The target was archease from Thermodesulfobacteriota, or possibly a single domain of that protein. Its binding site lay on a helical surface, where a patch of nonpolar side chains was bordered by acidic and basic ones.

The target sequence was: MNRELYRYNFDSKVPIRDIEESLLLAVLAAESLHGRSLVRLDASFCLDSHKRSCVVDAATEVGRAIARIFTGFLTREFGEEAFQVERVGDGPVIGPELKATGAA

The starting design, a helical minibinder of 71 residues, was: SSERAERILRILDYLVEILIENGNPEIAPPVVTYLFERVRERAGFDDGEDLEELMERLEEAAEKAARRARQ

Predicted starting complex, target first:
């Protein structure tokens, strides 16, 4: 088990709504890959629209899928220069506020 | 609504590309179908006309992914 968080910082030209949609779609895609139960147990992410940042827990198989798909959406839609992503150790303790709003 | 539908269609196409690049082309059609159904249920993207365009795009993406899986 590793402790891996991916932190994204978004350029001001990227609409926050599009970021939210891309993250939601990545989570839903992960549901198709891994099942709703595992995503509800393991998915952990937080989008802070004020700070224009997002943290995704990539320590689990589900979290890695979310991060990979989300990054792929962002890159294809806005280009690599529209955001920065870095891998952080134990990561921020922001919690899964977006996970709660995205759970169905 | 036309702009949002076009964006969602682009994202579904991106998903197909991502799944193919990760060596999972045969799962792309069911993943895209599931995603479309979940998007429709949440209603946040829902315009009846936009959903029809999404269905057509989904079928095209599924056919493309299935063709690549057979090769």

No experimental structures or affinity data stand behind this account; every contact and outcome is a prediction.

The binder presented its first two helices to the site. The first lay across target L25, I69 and F73, with polar side chains reaching target D18, E21, S22, R76 and E77. The second ran past target L24, L28, E31 and S32. Each variant was made from the current lead, initially the starting design, and compared with it.

The first change was I11K, on helix 1, and the predicted outcome was an improvement in binding. The isoleucine had packed against target L25 and F73. Lysine kept both contacts, and also lay against target S22 and hydrogen-bonded to it. Nearby, binder R4 lost its salt bridge to target E21, and binder R7 loosened its contact with target D18. Lysine probably suited this boundary between nonpolar and polar surface because it offers a hydrocarbon stem to one and a charged tip to the other. The variant became the current lead.

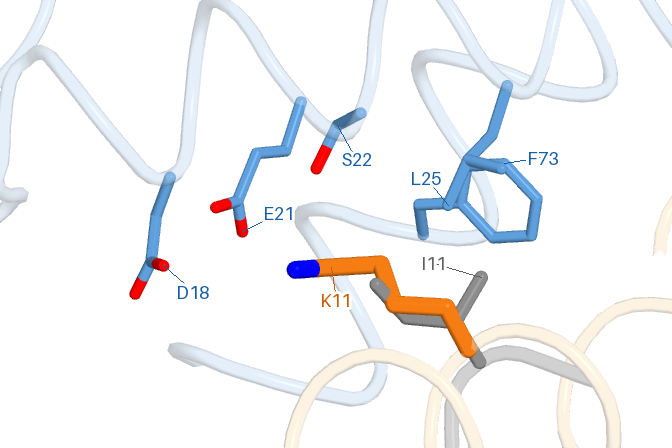
I11K is shown with target D18, E21, S22, L25 and F73, with the old side chain in gray, the new one in orange and target residues in blue. Here and below, any dashes link polar atoms that lie close in one sampled model; the text goes by what most predictions agree on, which may be fewer bonds.

Against that lead, P30A together with D47S was predicted to give a better binder. Position 30, in helix 2, only grazed target S32 as either proline or alanine, and position 47, in a loop, had no lasting contact with the target. The contacts therefore did not explain the gain. Replacing proline may have steadied the helix, but the two changes were never separated. Both were carried forward.

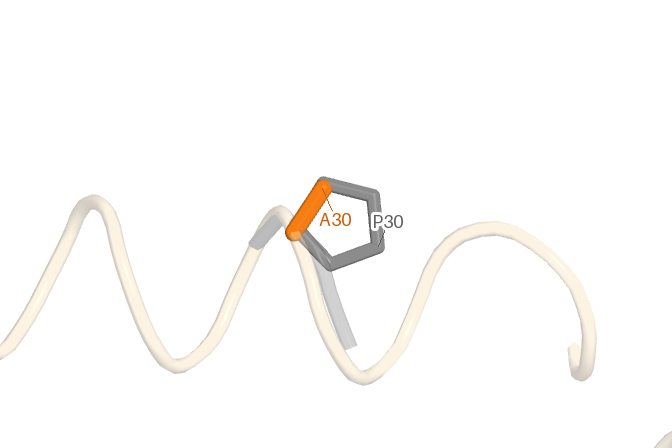
The P30A change is shown alone, with no target residue near enough to be drawn.

The change E21N, on helix 1, was classed by the prediction as affinity-reducing. The binder's glutamate had formed a salt bridge with target R76, whereas the shorter, neutral asparagine scarcely reached that arginine. Loss of the charge pair was the likely cause, and the glutamate was retained.

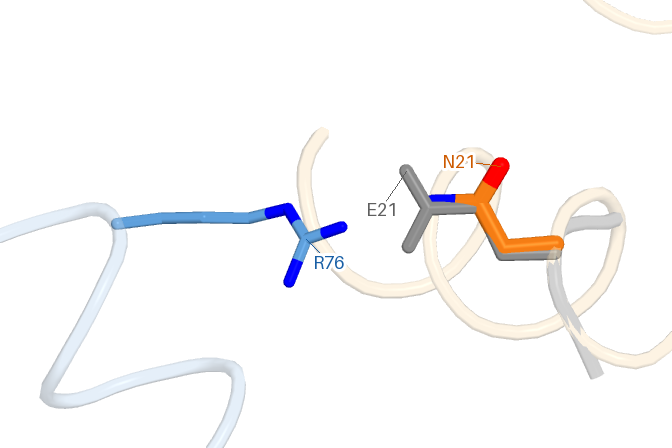
E21N is shown beside target R76.

Given Y14L and R38E, the binder was expected to bind the target less well. On helix 1, leucine preserved the tyrosine's packing against target F73, R76 and E77 but could not supply its hydrogen bond to E77. On helix 2, glutamate still rested on target L28 and turned a like-charge encounter with target R36 into a salt bridge. Binder K11 gained contacts, including a salt bridge to target E77, while binder L15 lost touch with target I69. The new charge pairs were not enough to make a better design, and the decline could not be assigned to either change alone. Neither was kept.

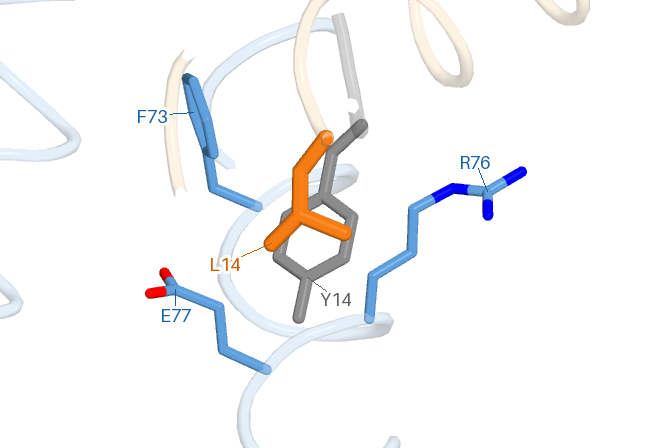
Y14L is shown with target F73, R76 and E77.

The next variant carried R10L, on helix 1, and the computed outcome was a steep decline. The arginine had formed a salt bridge with target E77; with leucine in its place, the binder could no longer be placed on the target with confidence. This suggested that the charge pair helped to anchor the helix, although there was no reliable structure in which to examine the loss. The arginine stayed.

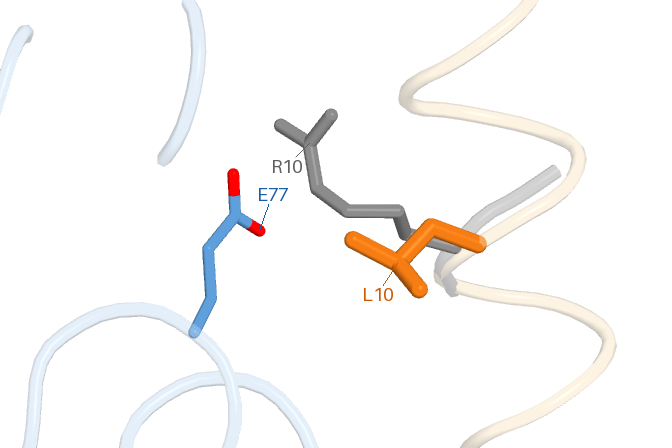
R10L is shown beside target E77.

R42E, on helix 2, was predicted to leave binding about where it was. The arginine had leaned on target L24, and the glutamate made no persistent contact, while binder R38 picked up a salt bridge to target E31. Either the L24 contact was worth little or the new pairing offset its loss. The current lead was unchanged.

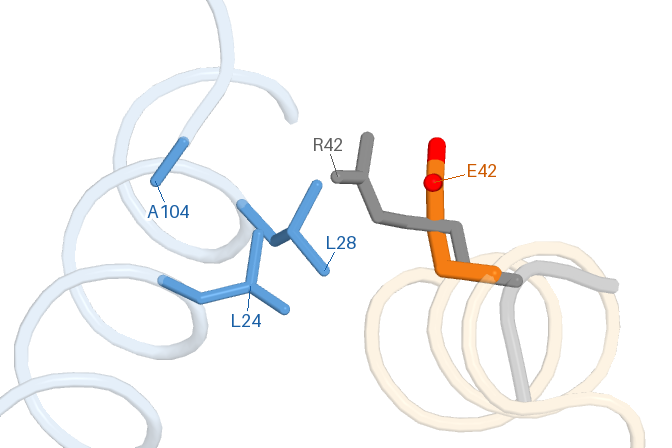
R42E is shown with target L24, L28 and A104.

Modelling marked K11L as a change that lowered affinity. In the current lead, the lysine formed a salt bridge with target D18 as well as its hydrogen bond to target S22. Leucine retained only the packing on target L25 and F73. Binder R7 took up a salt bridge with D18 and binder L35 gained contact with L25, evidently without making up the difference. Since both isoleucine and leucine fared worse than lysine here, the advantage appeared to lie in its polar tip, and lysine was kept.

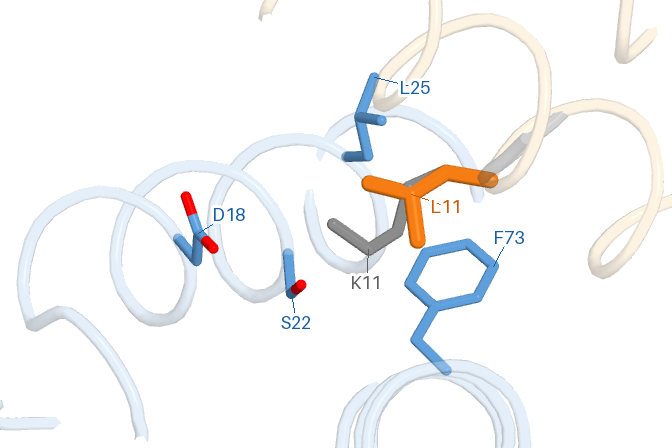
K11L is shown with target D18, S22, L25 and F73.

With L15E and E17Q, both on helix 1, the binder was predicted to bind far worse. Binder L15 had sat against target A29, I69 and F73, and binder E17 had paired with target R76. The variant yielded no dependable bound arrangement. A carboxylate on that nonpolar patch would be costly to strip of water, and glutamine would give up a charge pair, so either change or both could have been responsible. The pair was discarded.

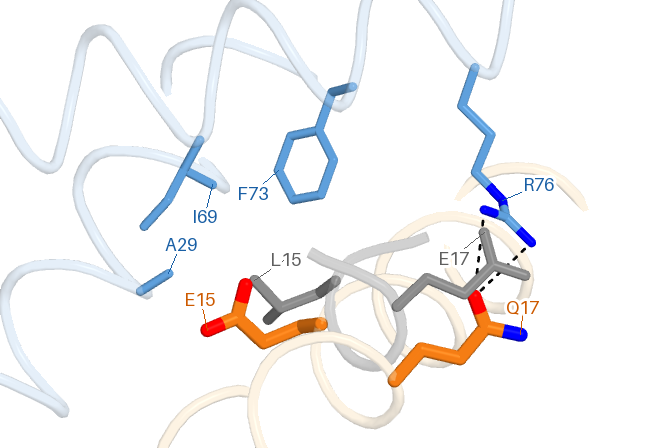
L15E and E17Q are shown with target A29, I69, F73 and R76.

The change L35V was then made in helix 2, and the predicted result was a large improvement. Valine packed against the same target residues as leucine had, L28 and A29, and on the other helix binder I18 gained contact with target R76. So modest a difference in contacts did not fully account for the effect. One plausible reading was that the shorter side chain let the two helices settle more snugly on the target. This variant became the current lead.

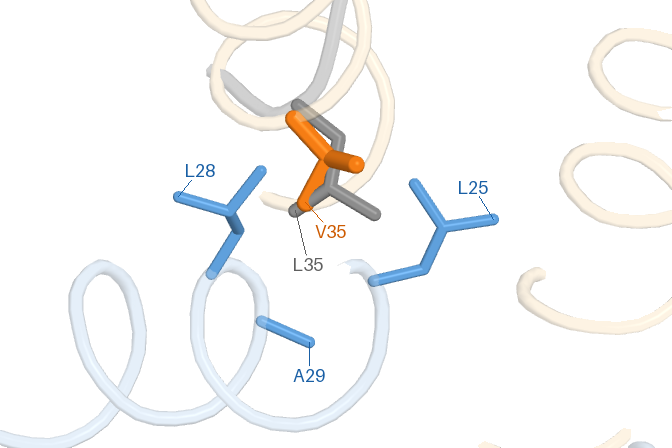
L35V is shown with target L25, L28 and A29.

Relative to the new lead, N24H with V31L gave a poorer binder in the prediction. In the loop between the first two helices, histidine reached target L33, where asparagine had made no stable contact. On helix 2, binder V31 had packed on target A29, S32 and L33, and leucine kept only the last two. The binder shifted on the site, bringing its I8 against target E21 and its R38 into a salt bridge with target E31. Added bulk at either position may have displaced it, and neither change was adopted.

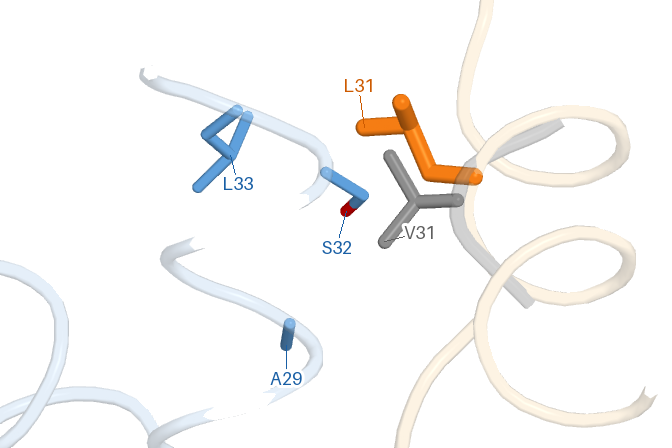
V31L is shown with target A29, S32 and L33.

R38Q, on helix 2, was computed to be roughly neutral for affinity. Glutamine lay against target L28 just as arginine had. The position seemed to contribute through the nonpolar portion of a long side chain, with little need for a positive charge. The current lead kept its arginine.

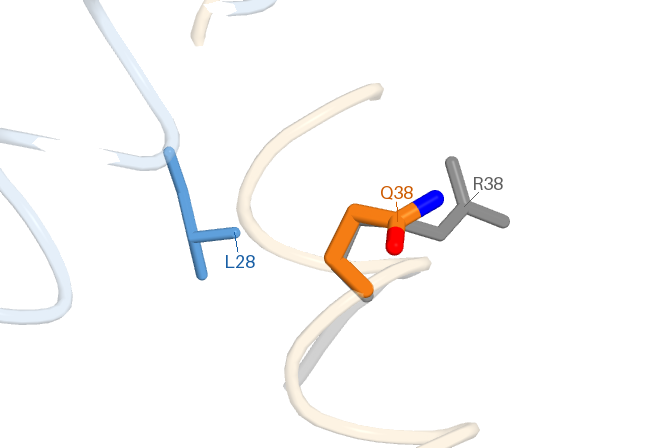
R38Q is shown beside target L28.

A binder given R7P and Y34I was expected to bind much more weakly. On helix 1, R7 had formed a salt bridge with target E21, despite lying near the like charge of target R17; proline made no sustained contact. On helix 2, Y34 had hydrogen-bonded to target E31 and packed on E31 and S32, while isoleucine touched only S32. Binder V31 also lost target L33, although binder R38 gained a salt bridge to target E31. Each change removed a polar interaction, and proline may also have distorted the helix, so their shares of the loss were uncertain. Both were dropped.

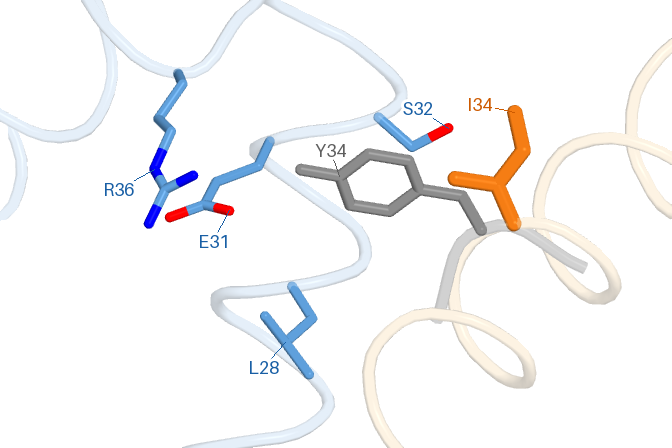
Y34I is shown with target L28, E31, S32 and R36.

Another variant carried E53A, in helix 3, and the modelled outcome was essentially no change. Neither glutamate nor alanine engaged the target, as fitted a position away from the interface. The change was not taken up.

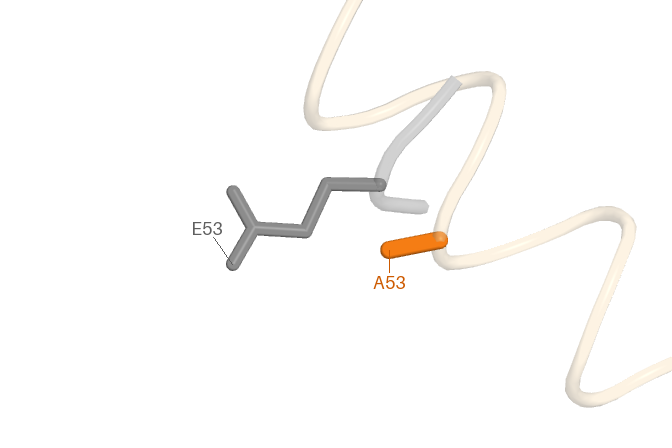
The E53A change is shown, with no target residue within drawing distance.

Y14D combined with T33E was predicted to leave the binder about as good as the current lead. Aspartate at position 14 still packed on target F73 and R76 and formed a salt bridge with R76, but it lost the tyrosine's contacts with target E77 and placed a like charge near that residue. Binder position 33, in helix 2, stayed clear of the target. Binder I8 and K11 gained packing on target E21, and K11 on target D18 too. These gains may have balanced the losses; in this combination, at least, the tyrosine was dispensable. The lead remained as it was.

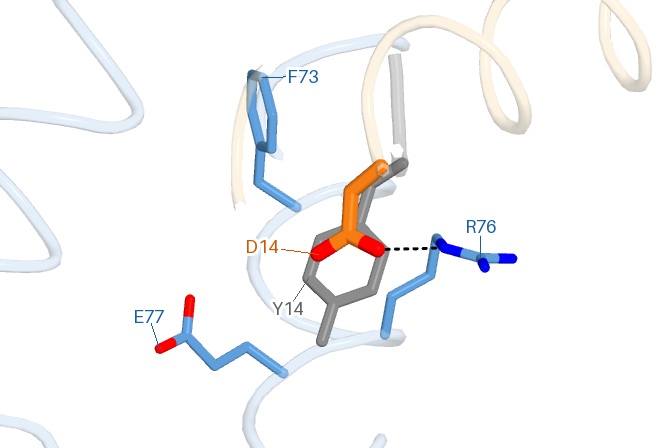
Y14D is shown with target F73, R76 and E77.

Y34W, on helix 2, was predicted to reduce affinity. Tryptophan kept the packing on target E31 and S32 and extended it to target L28, but the hydrogen bond to E31 disappeared. Binder V31 lost contact with target L33, while binder K11 gained contact with target E21. The Y34I variant had lost the same hydrogen bond and the same L33 contact, which suggested that tyrosine's hydroxyl and fit mattered more than extra surface. Tyrosine was retained.

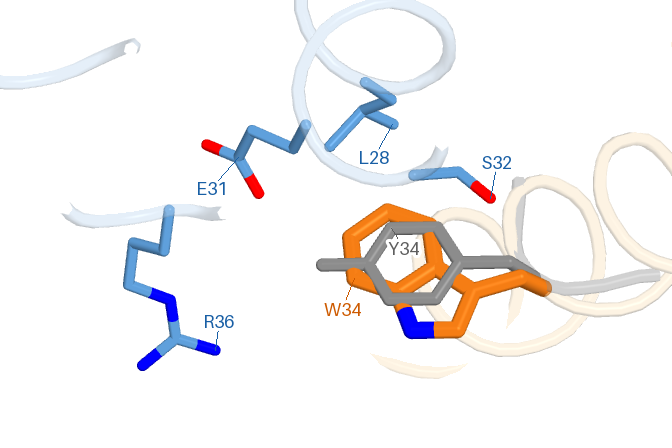
Y34W is shown with target L28, E31, S32 and R36.

With V35W, the binder was expected to bind the target far less well. Tryptophan kept the valine's contacts with target L28 and A29, packed on target L25 and hydrogen-bonded to its backbone. Helix 1, however, was rearranged: binder R7, K11 and Y14 found new packing, but K11 lost both its salt bridge to target D18 and its hydrogen bond to target S22. The large ring probably wedged the binder out of its preferred seat. Predicted binding thus fell with size from valine to leucine to tryptophan, and valine stayed.

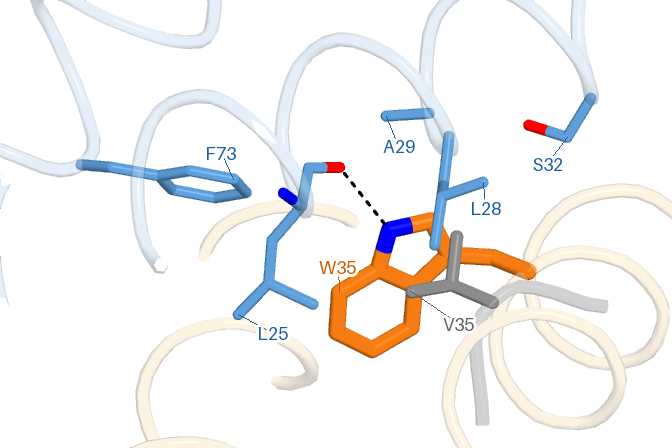
V35W is shown with target L25, L28, A29, S32 and F73.

The change I18Y was made in helix 1, and the computed outcome was a decline. Isoleucine had nestled among target I69, G72, F73 and R76, whereas tyrosine kept only I69 and reached toward target R68. Binder Y14 lost its contacts with target E77, and binder E21 its salt bridge to target R76. New packing by binder Y14, L19 and R42, on target G72, L33 and L24 respectively, did not compensate. The ring was apparently too large for this hollow, and the change was rejected.

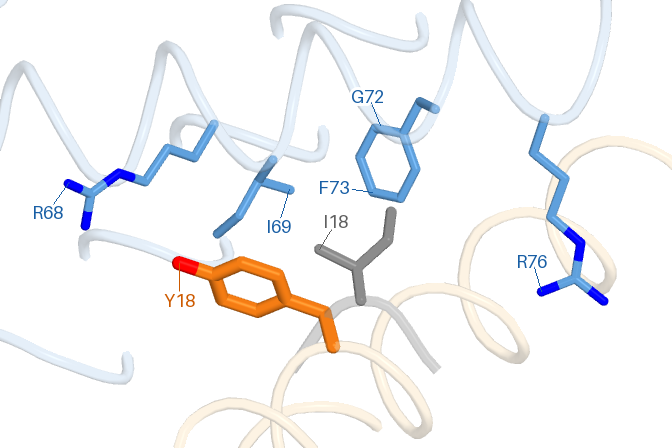
I18Y is shown with target R68, I69, G72, F73 and R76.

The best design overall was the lead established by L35V, which also carried I11K, P30A and D47S. It had a confidently modelled interface and was predicted to bind far better than the starting design.

Its sequence was: SSERAERILRKLDYLVEILIENGNPEIAPAVVTYVFERVRERAGFDSGEDLEELMERLEEAAEKAARRARQ

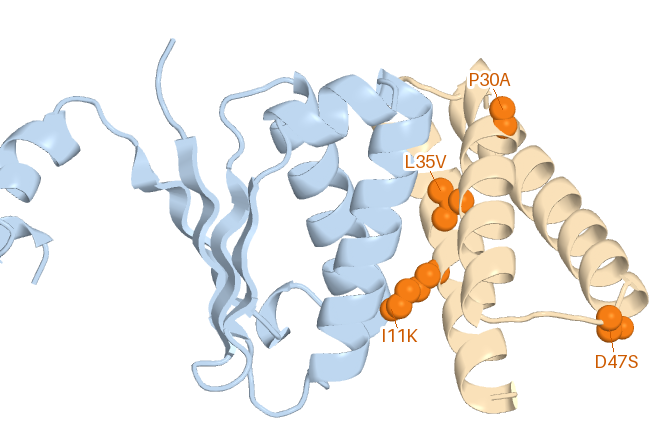
The final complex is shown with the target in pale blue, the binder in pale orange and the side chains that differ from the start as orange spheres.

For this target, the predictions favored a compact nonpolar core bordered by well-placed polar groups. The core comprised binder L15 and I18 over the patch around target F73, with V31 and V35 flanking target A29. Small valine was preferred at position 35 and isoleucine over tyrosine at 18, while L15 and V31 were changed only in pairs. At the border, the favored binder residues were R10 for target E77, K11 for target D18 and S22, an acidic residue at 21 for target R76, and Y34 for target E31. Binder R7 and E17 supplied further salt bridges whose separate worth was not established. Positions 38, 42 and 53 each tolerated a substitution, as did 14 and 33 together. The changes to avoid were large aromatic rings at 18 and 35, purely nonpolar side chains at 10 and 11, loss of the charge at 21 or the tyrosine at 34 and, less certainly, a charge at 15 or proline at 7.